# A minibinder against cellulose synthase operon protein C

Arg136 of the target, cellulose synthase operon protein C from Enterobacterales, offered a binder two things at once: a long side chain to lie against and a positive charge to pair with. The starting design, an 81-residue helical minibinder, used both.

Target sequence: MKRAIKMNSRATRRLSTFCLSGALTLGAFGDALAASNDAALQALFAQANYWHEKSHDELAMESLQKVLLVDANNTQALYLMALWAQQGGDLQAAAQWRARLAKTSPNSASLQELDNAKKMTQVPQGQLSLARQQARSGNVPAALATWRSMFNGNVPPSGLAAEYYMTMASDKALYAQAIGELRQYVAQHPQENAPRVALGKALTWREDTRREGIAMLEPMASGSKDADSGLRQALLWLGPQSGDQQFYDTWMQRHPQDTEVQNYYRQRLSARRAGRVCQPQQRQYHRREAAV

Starting binder: MSREERRLYRLMDRLAREASRRDRYIGYQFEALEDYVEDMLEDGASFREVARAMERDLRGSDDPEVRSFLEEVIRALREGE

The two are predicted to dock like this:
Amino acid sequence: MKRAIKMNSRATRRLSTFCLSGALTLGAFGDALAASNDAALQALFAQANYWHEKSHDELAMESLQKVLLVDANNTQALYLMALWAQQGGDLQAAAQWRARLAKTSPNSASLQELDNAKKMTQVPQGQLSLARQQARSGNVPAALATWRSMFNGNVPPSGLAAEYYMTMASDKALYAQAIGELRQYVAQHPQENAPRVALGKALTWREDTRREGIAMLEPMASGSKDADSGLRQALLWLGPQSGDQQFYDTWMQRHPQDTEVQNYYRQRLSARRAGRVCQPQQRQYHRREAAV
Amino acid sequence: MSREERRLYRLMDRLAREASRRDRYIGYQFEALEDYVEDMLEDGASFREVARAMERDLRGSDDPEVRSFLEEVIRALREGE
Repeated sequence: MKRAIKMNSRATRRLSTFCLSGALTLGAFGDALAASNDAALQALFAQANYWHEKSHDELAMESLQKVLLVDANNTQALYLMALWAQQGGDLQAAAQWRARLAKTSPNSASLQELDNAKKMTQVPQGQLSLARQQARSGNVPAALATWRSMFNGNVPPSGLAAEYYMTMASDKALYAQAIGELRQYVAQHPQENAPRVALGKALTWREDTRREGIAMLEPMASGSKDADSGLRQALLWLGPQSGDQQFYDTWMQRHPQDTEVQNYYRQRLSARRAGRVCQPQQRQYHRREAAV
Repeated sequence: MSREERRLYRLMDRLAREASRRDRYIGYQFEALEDYVEDMLEDGASFREVARAMERDLRGSDDPEVRSFLEEVIRALREGE
């Protein structure tokens, strides 16, 4: 969840500070003359990104057009031409570049990213800010109403999907609906990590799906602080059985200094074998779910 | 990061862990609050500015757990001004 809430700030920071190392862009076109086709294309993309970061899109697009002279169907170059025309408000040019991208690479991830980027610029920022404030204040029904008005009942844009479904899941009355919809979303978007992390975390909130959630989060934890944090918390909620040792061994391999998790497992397993200490009053667990 | 920021992050982590033991759904709310505080600090907001933002959220909240978290974080931000 931390990742979903932070997406706009982190994406904005990355976009505003994402700049190729200047060492490769000094005399960048001369590098293209000295290198293989792959290195020449990389230099042209670096040059295009450099000019785009400087808000000189005419020069950026000249570099991309040189890519298209070498590889007329280059998916990345067609994507960037369409994207930057769209950002600049040249909707006719954007549509023409999009049409070439769609003809060359139908159903490509690049085409989907372009369409999602357009949807994201159309999200009313005032309503998005309001929905986030309502969620932070614990006003979940109000936040959901604001979210739904932005989507008009449609599927959320991919950049907002994890946040939308986690907001819904945090309402106990809508938890089961959120899980069902999020499972379908993840199945339809298997390359999107944030919704899968959201699903894994939400599954750990209930005892009957907690092990499923742990198994889902575990392969993502090294590449996602959000998944790693949720996994740790789920391991401290789990009433472990001897069959669960692999979950804790895998955790300790990545976090060998985390004696709290290691001690939790040993203590709970020892108490379960003795038959006396795994009572609910001795376990830490959430209480908001009592009515679900 | 500064010493005051480390203390604040440890406080928020402790509060979130304690609340999550009581109610797993509240963990999402506390993660959203932590992310918002971290984003403002990364963007260069002062502790005073962050505290004012948290006070706005506090005025809009009627959830006792969220209110308690906000009050603790506001107090820590004010002490570090």

Binder Leu33 and Tyr36 rested against that arginine, and binder Asp57 formed a salt bridge with it. Next door, target Ser137 met binder Ser61 and Val66. Binder Arg24, Tyr25 and Tyr28, at the start of helix 2, gathered around target Trp205. All structures and binding changes described here came from a computational model's assessment of predicted interfaces, not from measurement.

## Round 1: Tyr28 to Leu

Mutating binder Tyr28 to Leu gave a large predicted loss against the starting design, the initial reference. The tyrosine had lain against target Met166, Thr167, Ser170 and Trp205 and hydrogen bonded to Thr167. With leucine, the binder could not be placed reliably. Leucine is hydrophobic but shorter, and it probably could not replace a broad ring with a polar tip.

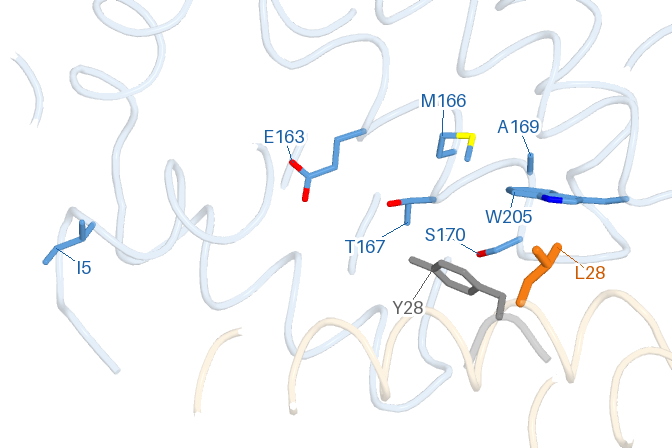
Binder Tyr28 to Leu, with the old side chain gray, the new one orange and target residues, including Met166, Thr167 and Trp205, blue. Dashes in these pictures mark polar contacts in a single prediction; a bond that most other predictions lack is treated as absent in the text.

## Round 2: Tyr28 to Ala

A large predicted loss also followed from binder Tyr28 to Ala. No dependable binding arrangement emerged. A lone methyl group would leave most of the tyrosine's space between target Met166 and Trp205 empty, which may explain the result.

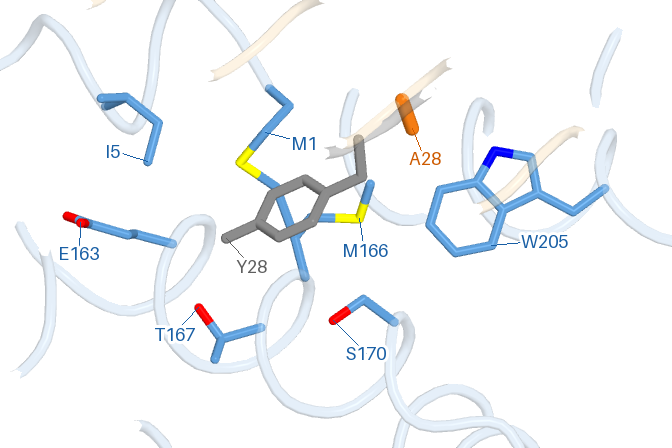
Binder Tyr28 to Ala, overlaid on the earlier pose beside target Met166, Thr167 and Trp205.

## Round 3: Tyr28 to Met

Binder Tyr28 to Met produced another large predicted loss, again with an uncertain placement. Methionine is long and flexible, yet it did not substitute either. Together, the three variants suggested that hydrophobicity alone was insufficient, although they did not separate the ring's contribution from the hydroxyl's. Tyr28 stayed.

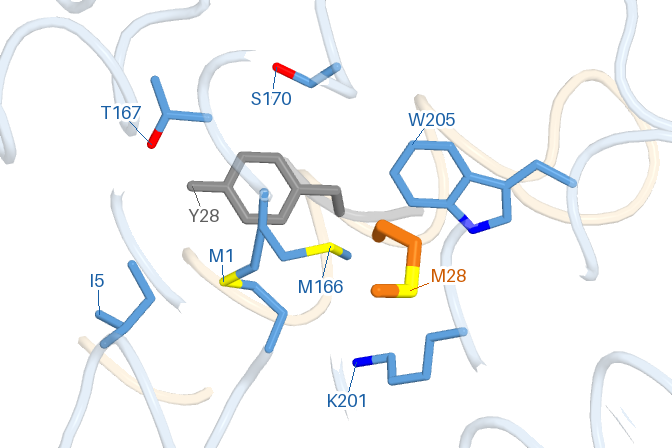
Binder Tyr28 to Met, overlaid on the earlier pose beside target Met166, Ser170 and Trp205.

## Round 4: Gln29 to Ala

Changing binder Gln29 to Ala in helix 2 brought a large predicted loss. The glutamine had only grazed target Ala135, Gly138, Val140 and Ser170, but without it the model found no convincing complex. Such light contacts did not explain so large an effect, though the amide may have offered polar interactions that alanine could not. Gln29 was retained.

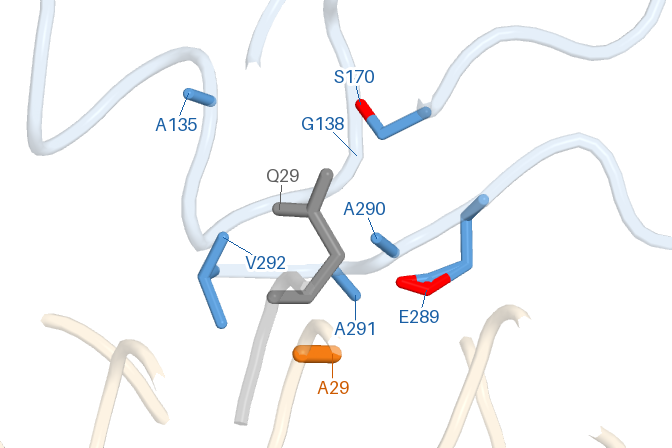
Binder Gln29 to Ala, shown with target Ala135, Gly138 and Ser170.

## Round 5: Arg21 to Glu

Predicted binding was essentially unchanged by binder Arg21 to Glu in helix 1. The arginine had brushed target Tyr285 and His286, whereas the glutamate made no lasting contact, and the binder shifted. Tolerance of a charge reversal suggested a peripheral position. The starting design remained the reference.

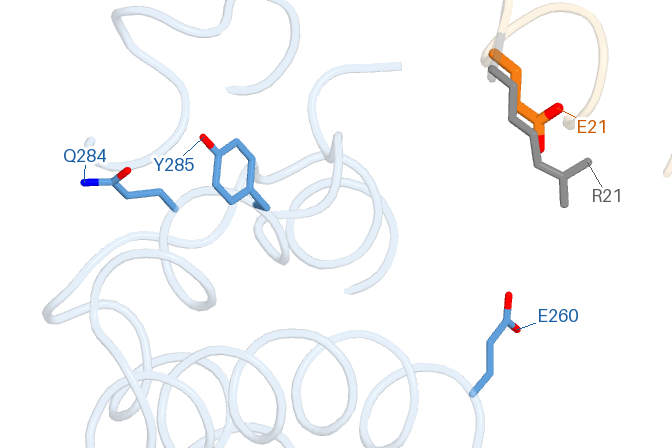
Binder Arg21 to Glu, shown with target Glu260, Gln284 and Tyr285.

## Round 6: Asp63 to His

Binder Asp63 to His, in the loop between helices 3 and 4, yielded a large predicted gain and became the reference. The aspartate had no stable partner, while the histidine lightly touched target Ser137 and Gly138. The binder also repositioned, and its Glu34 gained a salt bridge with target Arg3. The histidine's own contact seemed too slight to account for the gain, so removing a negative charge or settling into the new pose may have contributed.

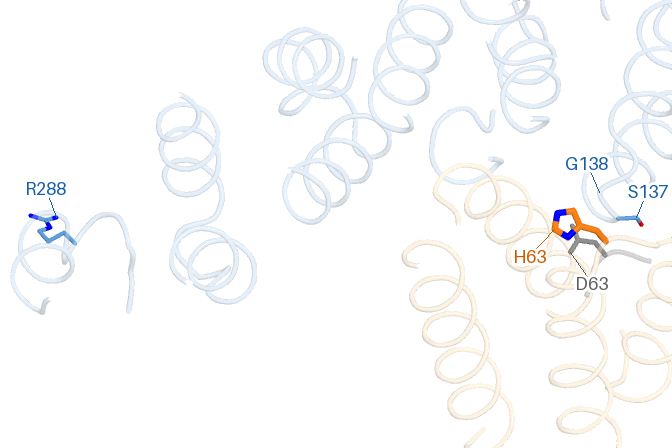
Binder Asp63 to His, shown with target Ser137, Gly138 and Arg288.

## Round 7: Gly60 to Ala

Binder Gly60 to Ala in helix 3 made little predicted difference and was not kept. A backbone hydrogen bond to target Asn139 gave way to faint contacts with target Gln133 and Ser137. The bridge from binder Glu34 to target Arg3 also disappeared, suggesting that it had not been the main source of the previous gain.

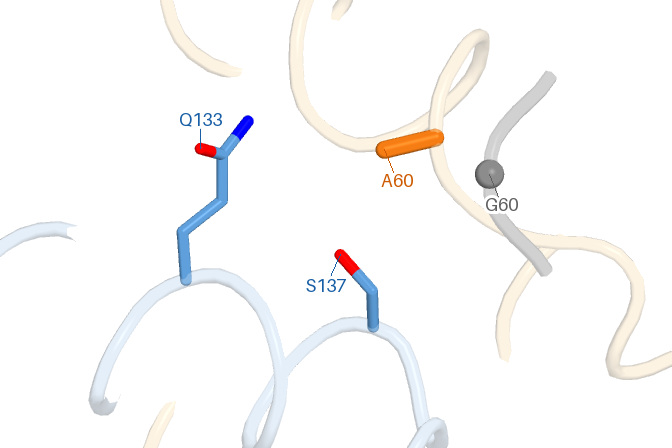
Binder Gly60 to Ala, shown with target Gln133 and Ser137.

## Round 8: Asp57 to Gln

The mutation of binder Asp57 to Gln caused a large predicted loss. From helix 3, the aspartate had formed a salt bridge with target Arg136 and a hydrogen bond with target Gln133. The variant had no trustworthy docking. Glutamine can still hydrogen bond, but it is longer and neutral, so the short, charged partner for the arginine was probably what mattered. Asp57 stayed.

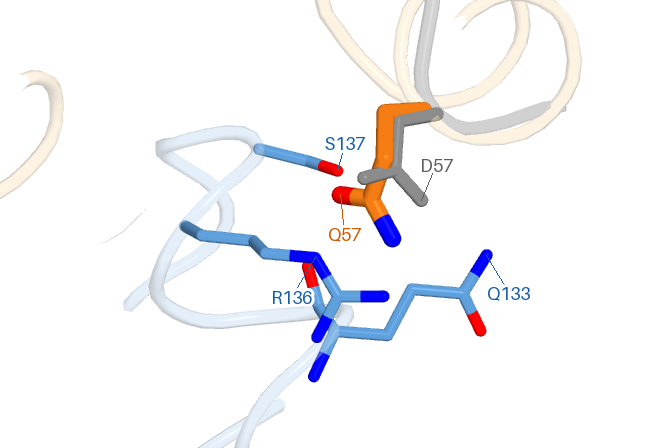
Binder Asp57 to Gln, overlaid on the earlier pose beside target Gln133, Arg136 and Ser137.

## Round 9: Val66 to Ser

With binder Val66 to Ser in helix 4 came a large predicted loss, and the reference stood. Valine had nestled against target Ser137, whereas serine only skimmed target Arg136. Three links from binder to target also vanished: the hydrogen bonds from Gln29 to Ser170 and from Tyr36 to Arg136, and the salt bridge from Glu34 to Arg3. The branched, nonpolar valine plausibly helped hold the wider interface in register.

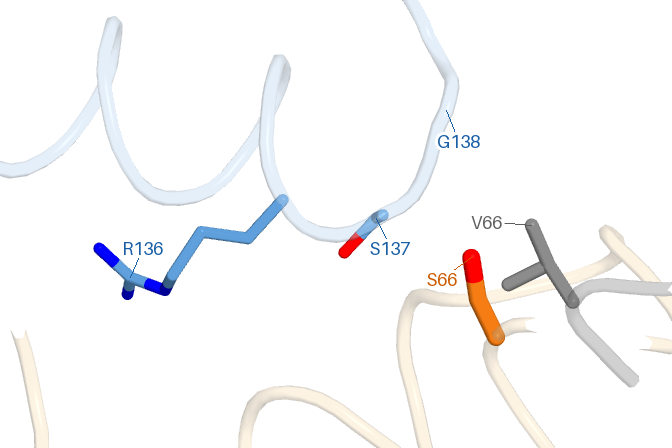
Binder Val66 to Ser, shown with target Arg136, Ser137 and Gly138.

## Round 10: Glu38 to Asp

Shortening binder Glu38 to Asp in helix 2 left predicted binding about level. The glutamate's salt bridge with target Arg3 was lost, the aspartate found no regular partner, and the pose moved. That bridge appeared dispensable. The mutation was not carried forward.

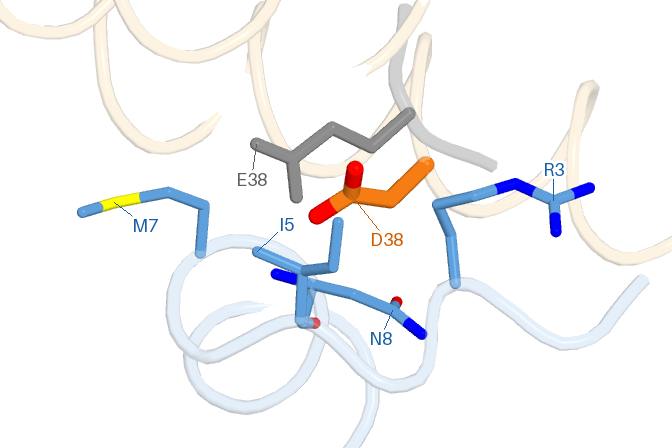
Binder Glu38 to Asp, shown with target Arg3, Ile5, Met7 and Asn8.

## Round 11: Arg24 to Pro

Binder Arg24 to Pro gave a predicted gain and joined His63 in the reference. The arginine had leaned on target Trp205 and Trp237 but sat near the similarly charged target Arg210. Proline kept both tryptophan contacts without that likely repulsion, and its ring is generally well tolerated at the start of a helix.

Elsewhere, binder Ser20 gained a backbone hydrogen bond to target Trp237, and binder His63 settled against target Gly138. Binder Gln29 switched its hydrogen bond from target Ser170 to the backbone of target Ala135, while binder Tyr28 lost its packing against target Thr167.

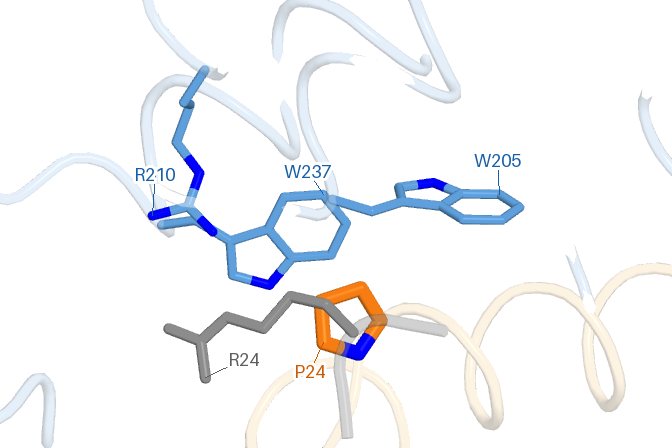
Binder Arg24 to Pro, shown with target Trp205, Arg210 and Trp237.

## Round 12: Ala32 to Val

A further predicted gain came from binder Ala32 to Val in helix 2, which was added to the reference. Alanine had made no consistent contact, but valine reached target Arg136 as the pose adjusted. Its two extra methyl groups probably filled space along the arginine's side chain.

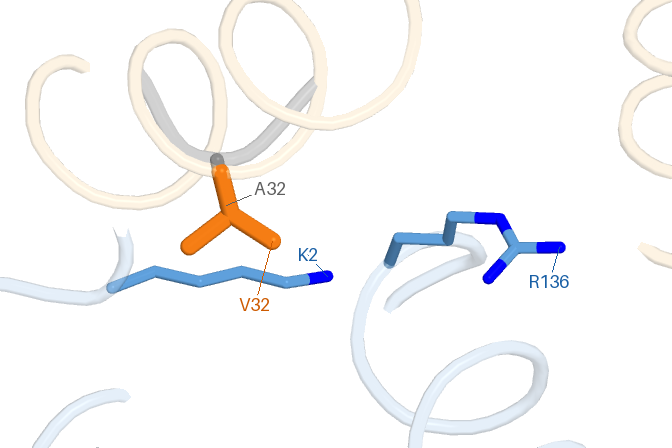
Binder Ala32 to Val, shown with target Lys2 and Arg136.

## Round 13: Asp39 to His

Binder Asp39 to His, farther along helix 2, was roughly neutral for predicted binding and was set aside. The aspartate had touched target Lys6 and formed a salt bridge with it. Histidine held no persistent contact and the binder shifted, which suggested that this charge pair added little.

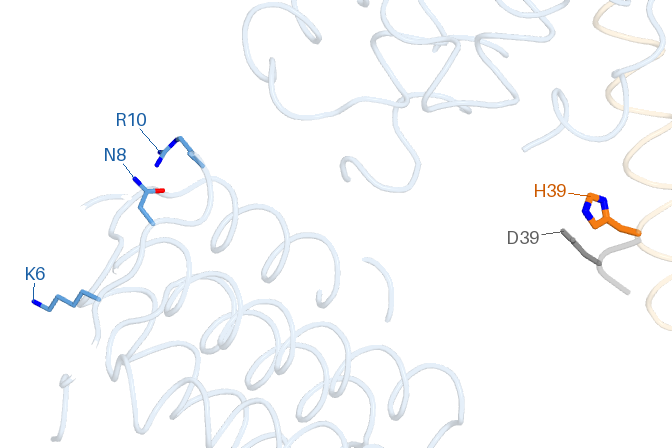
Binder Asp39 to His, shown with target Lys6, Asn8 and Arg10.

## Round 14: Asp35 to Asn

Neither a clear predicted gain nor a loss resulted from binder Asp35 to Asn in helix 2. The similarly sized but neutral amide gave up both packing and a salt bridge with target Arg3. Exposed charge pairs often contribute little because water competes for them, which may have applied here. The reference kept Asp35.

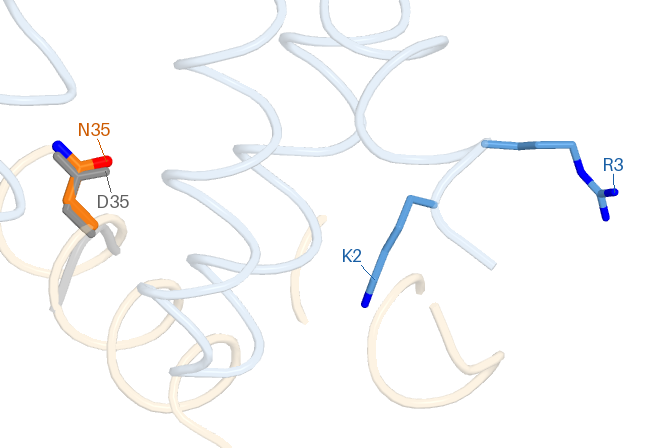
Binder Asp35 to Asn, shown with target Lys2 and Arg3.

## Round 15: Asp39 to Leu

Binder Asp39 to Leu left predicted binding much as it was and was not adopted. Contact with target Lys6 again disappeared, and the pose moved. Since both histidine and leucine were tolerated, this position seemed to need no particular charge.

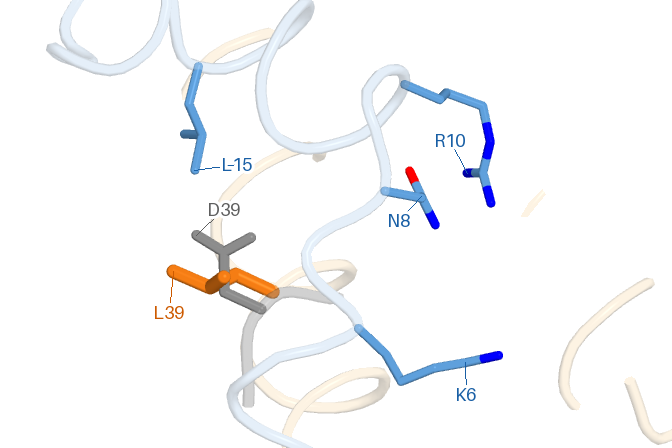
Binder Asp39 to Leu, shown with target Lys6, Asn8, Arg10 and Leu15.

## Asp63 to His, Arg24 to Pro and Ala32 to Val together

The best design overall was the reference from round 12. It combined these three mutations, had a confidently modelled interface and showed a large predicted gain over the start.

Final binder: MSREERRLYRLMDRLAREASRRDPYIGYQFEVLEDYVEDMLEDGASFREVARAMERDLRGSDHPEVRSFLEEVIRALREGE

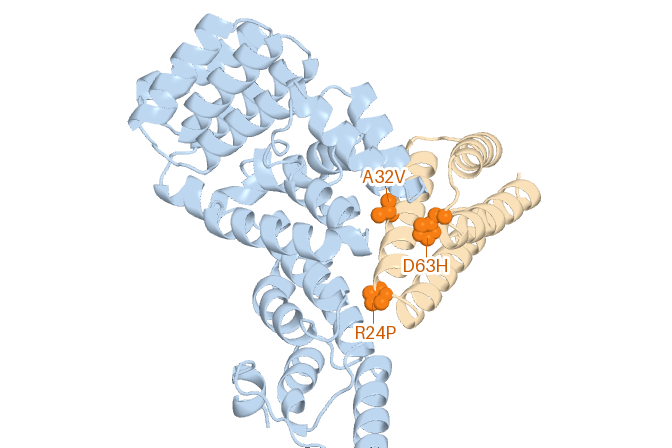
The whole final complex, with the target pale blue, the binder pale orange and the side chains of binder Pro24, Val32 and His63 as orange spheres.

## What the predictions favored

Around target Arg136 and Ser137, the predictions favored a short acid at binder position 57, glutamine at 29, branched nonpolar side chains at 32 and 66, and histidine over aspartate at 63. Around target Trp205, they favored tyrosine at binder position 28 and a compact, uncharged proline at 24. Binder Tyr25, Leu33, Tyr36 and Ser61 also lined these patches but were never varied.

The predictions argued against aliphatic replacements or methionine at binder position 28, alanine at 29, glutamine at 57, serine at 66 and, probably, positive charge near target Arg210. Salt bridges to target Arg3 and Lys6 could be removed individually at little predicted cost, so close fit at the two central patches appeared to matter more than charge pairing at the edge.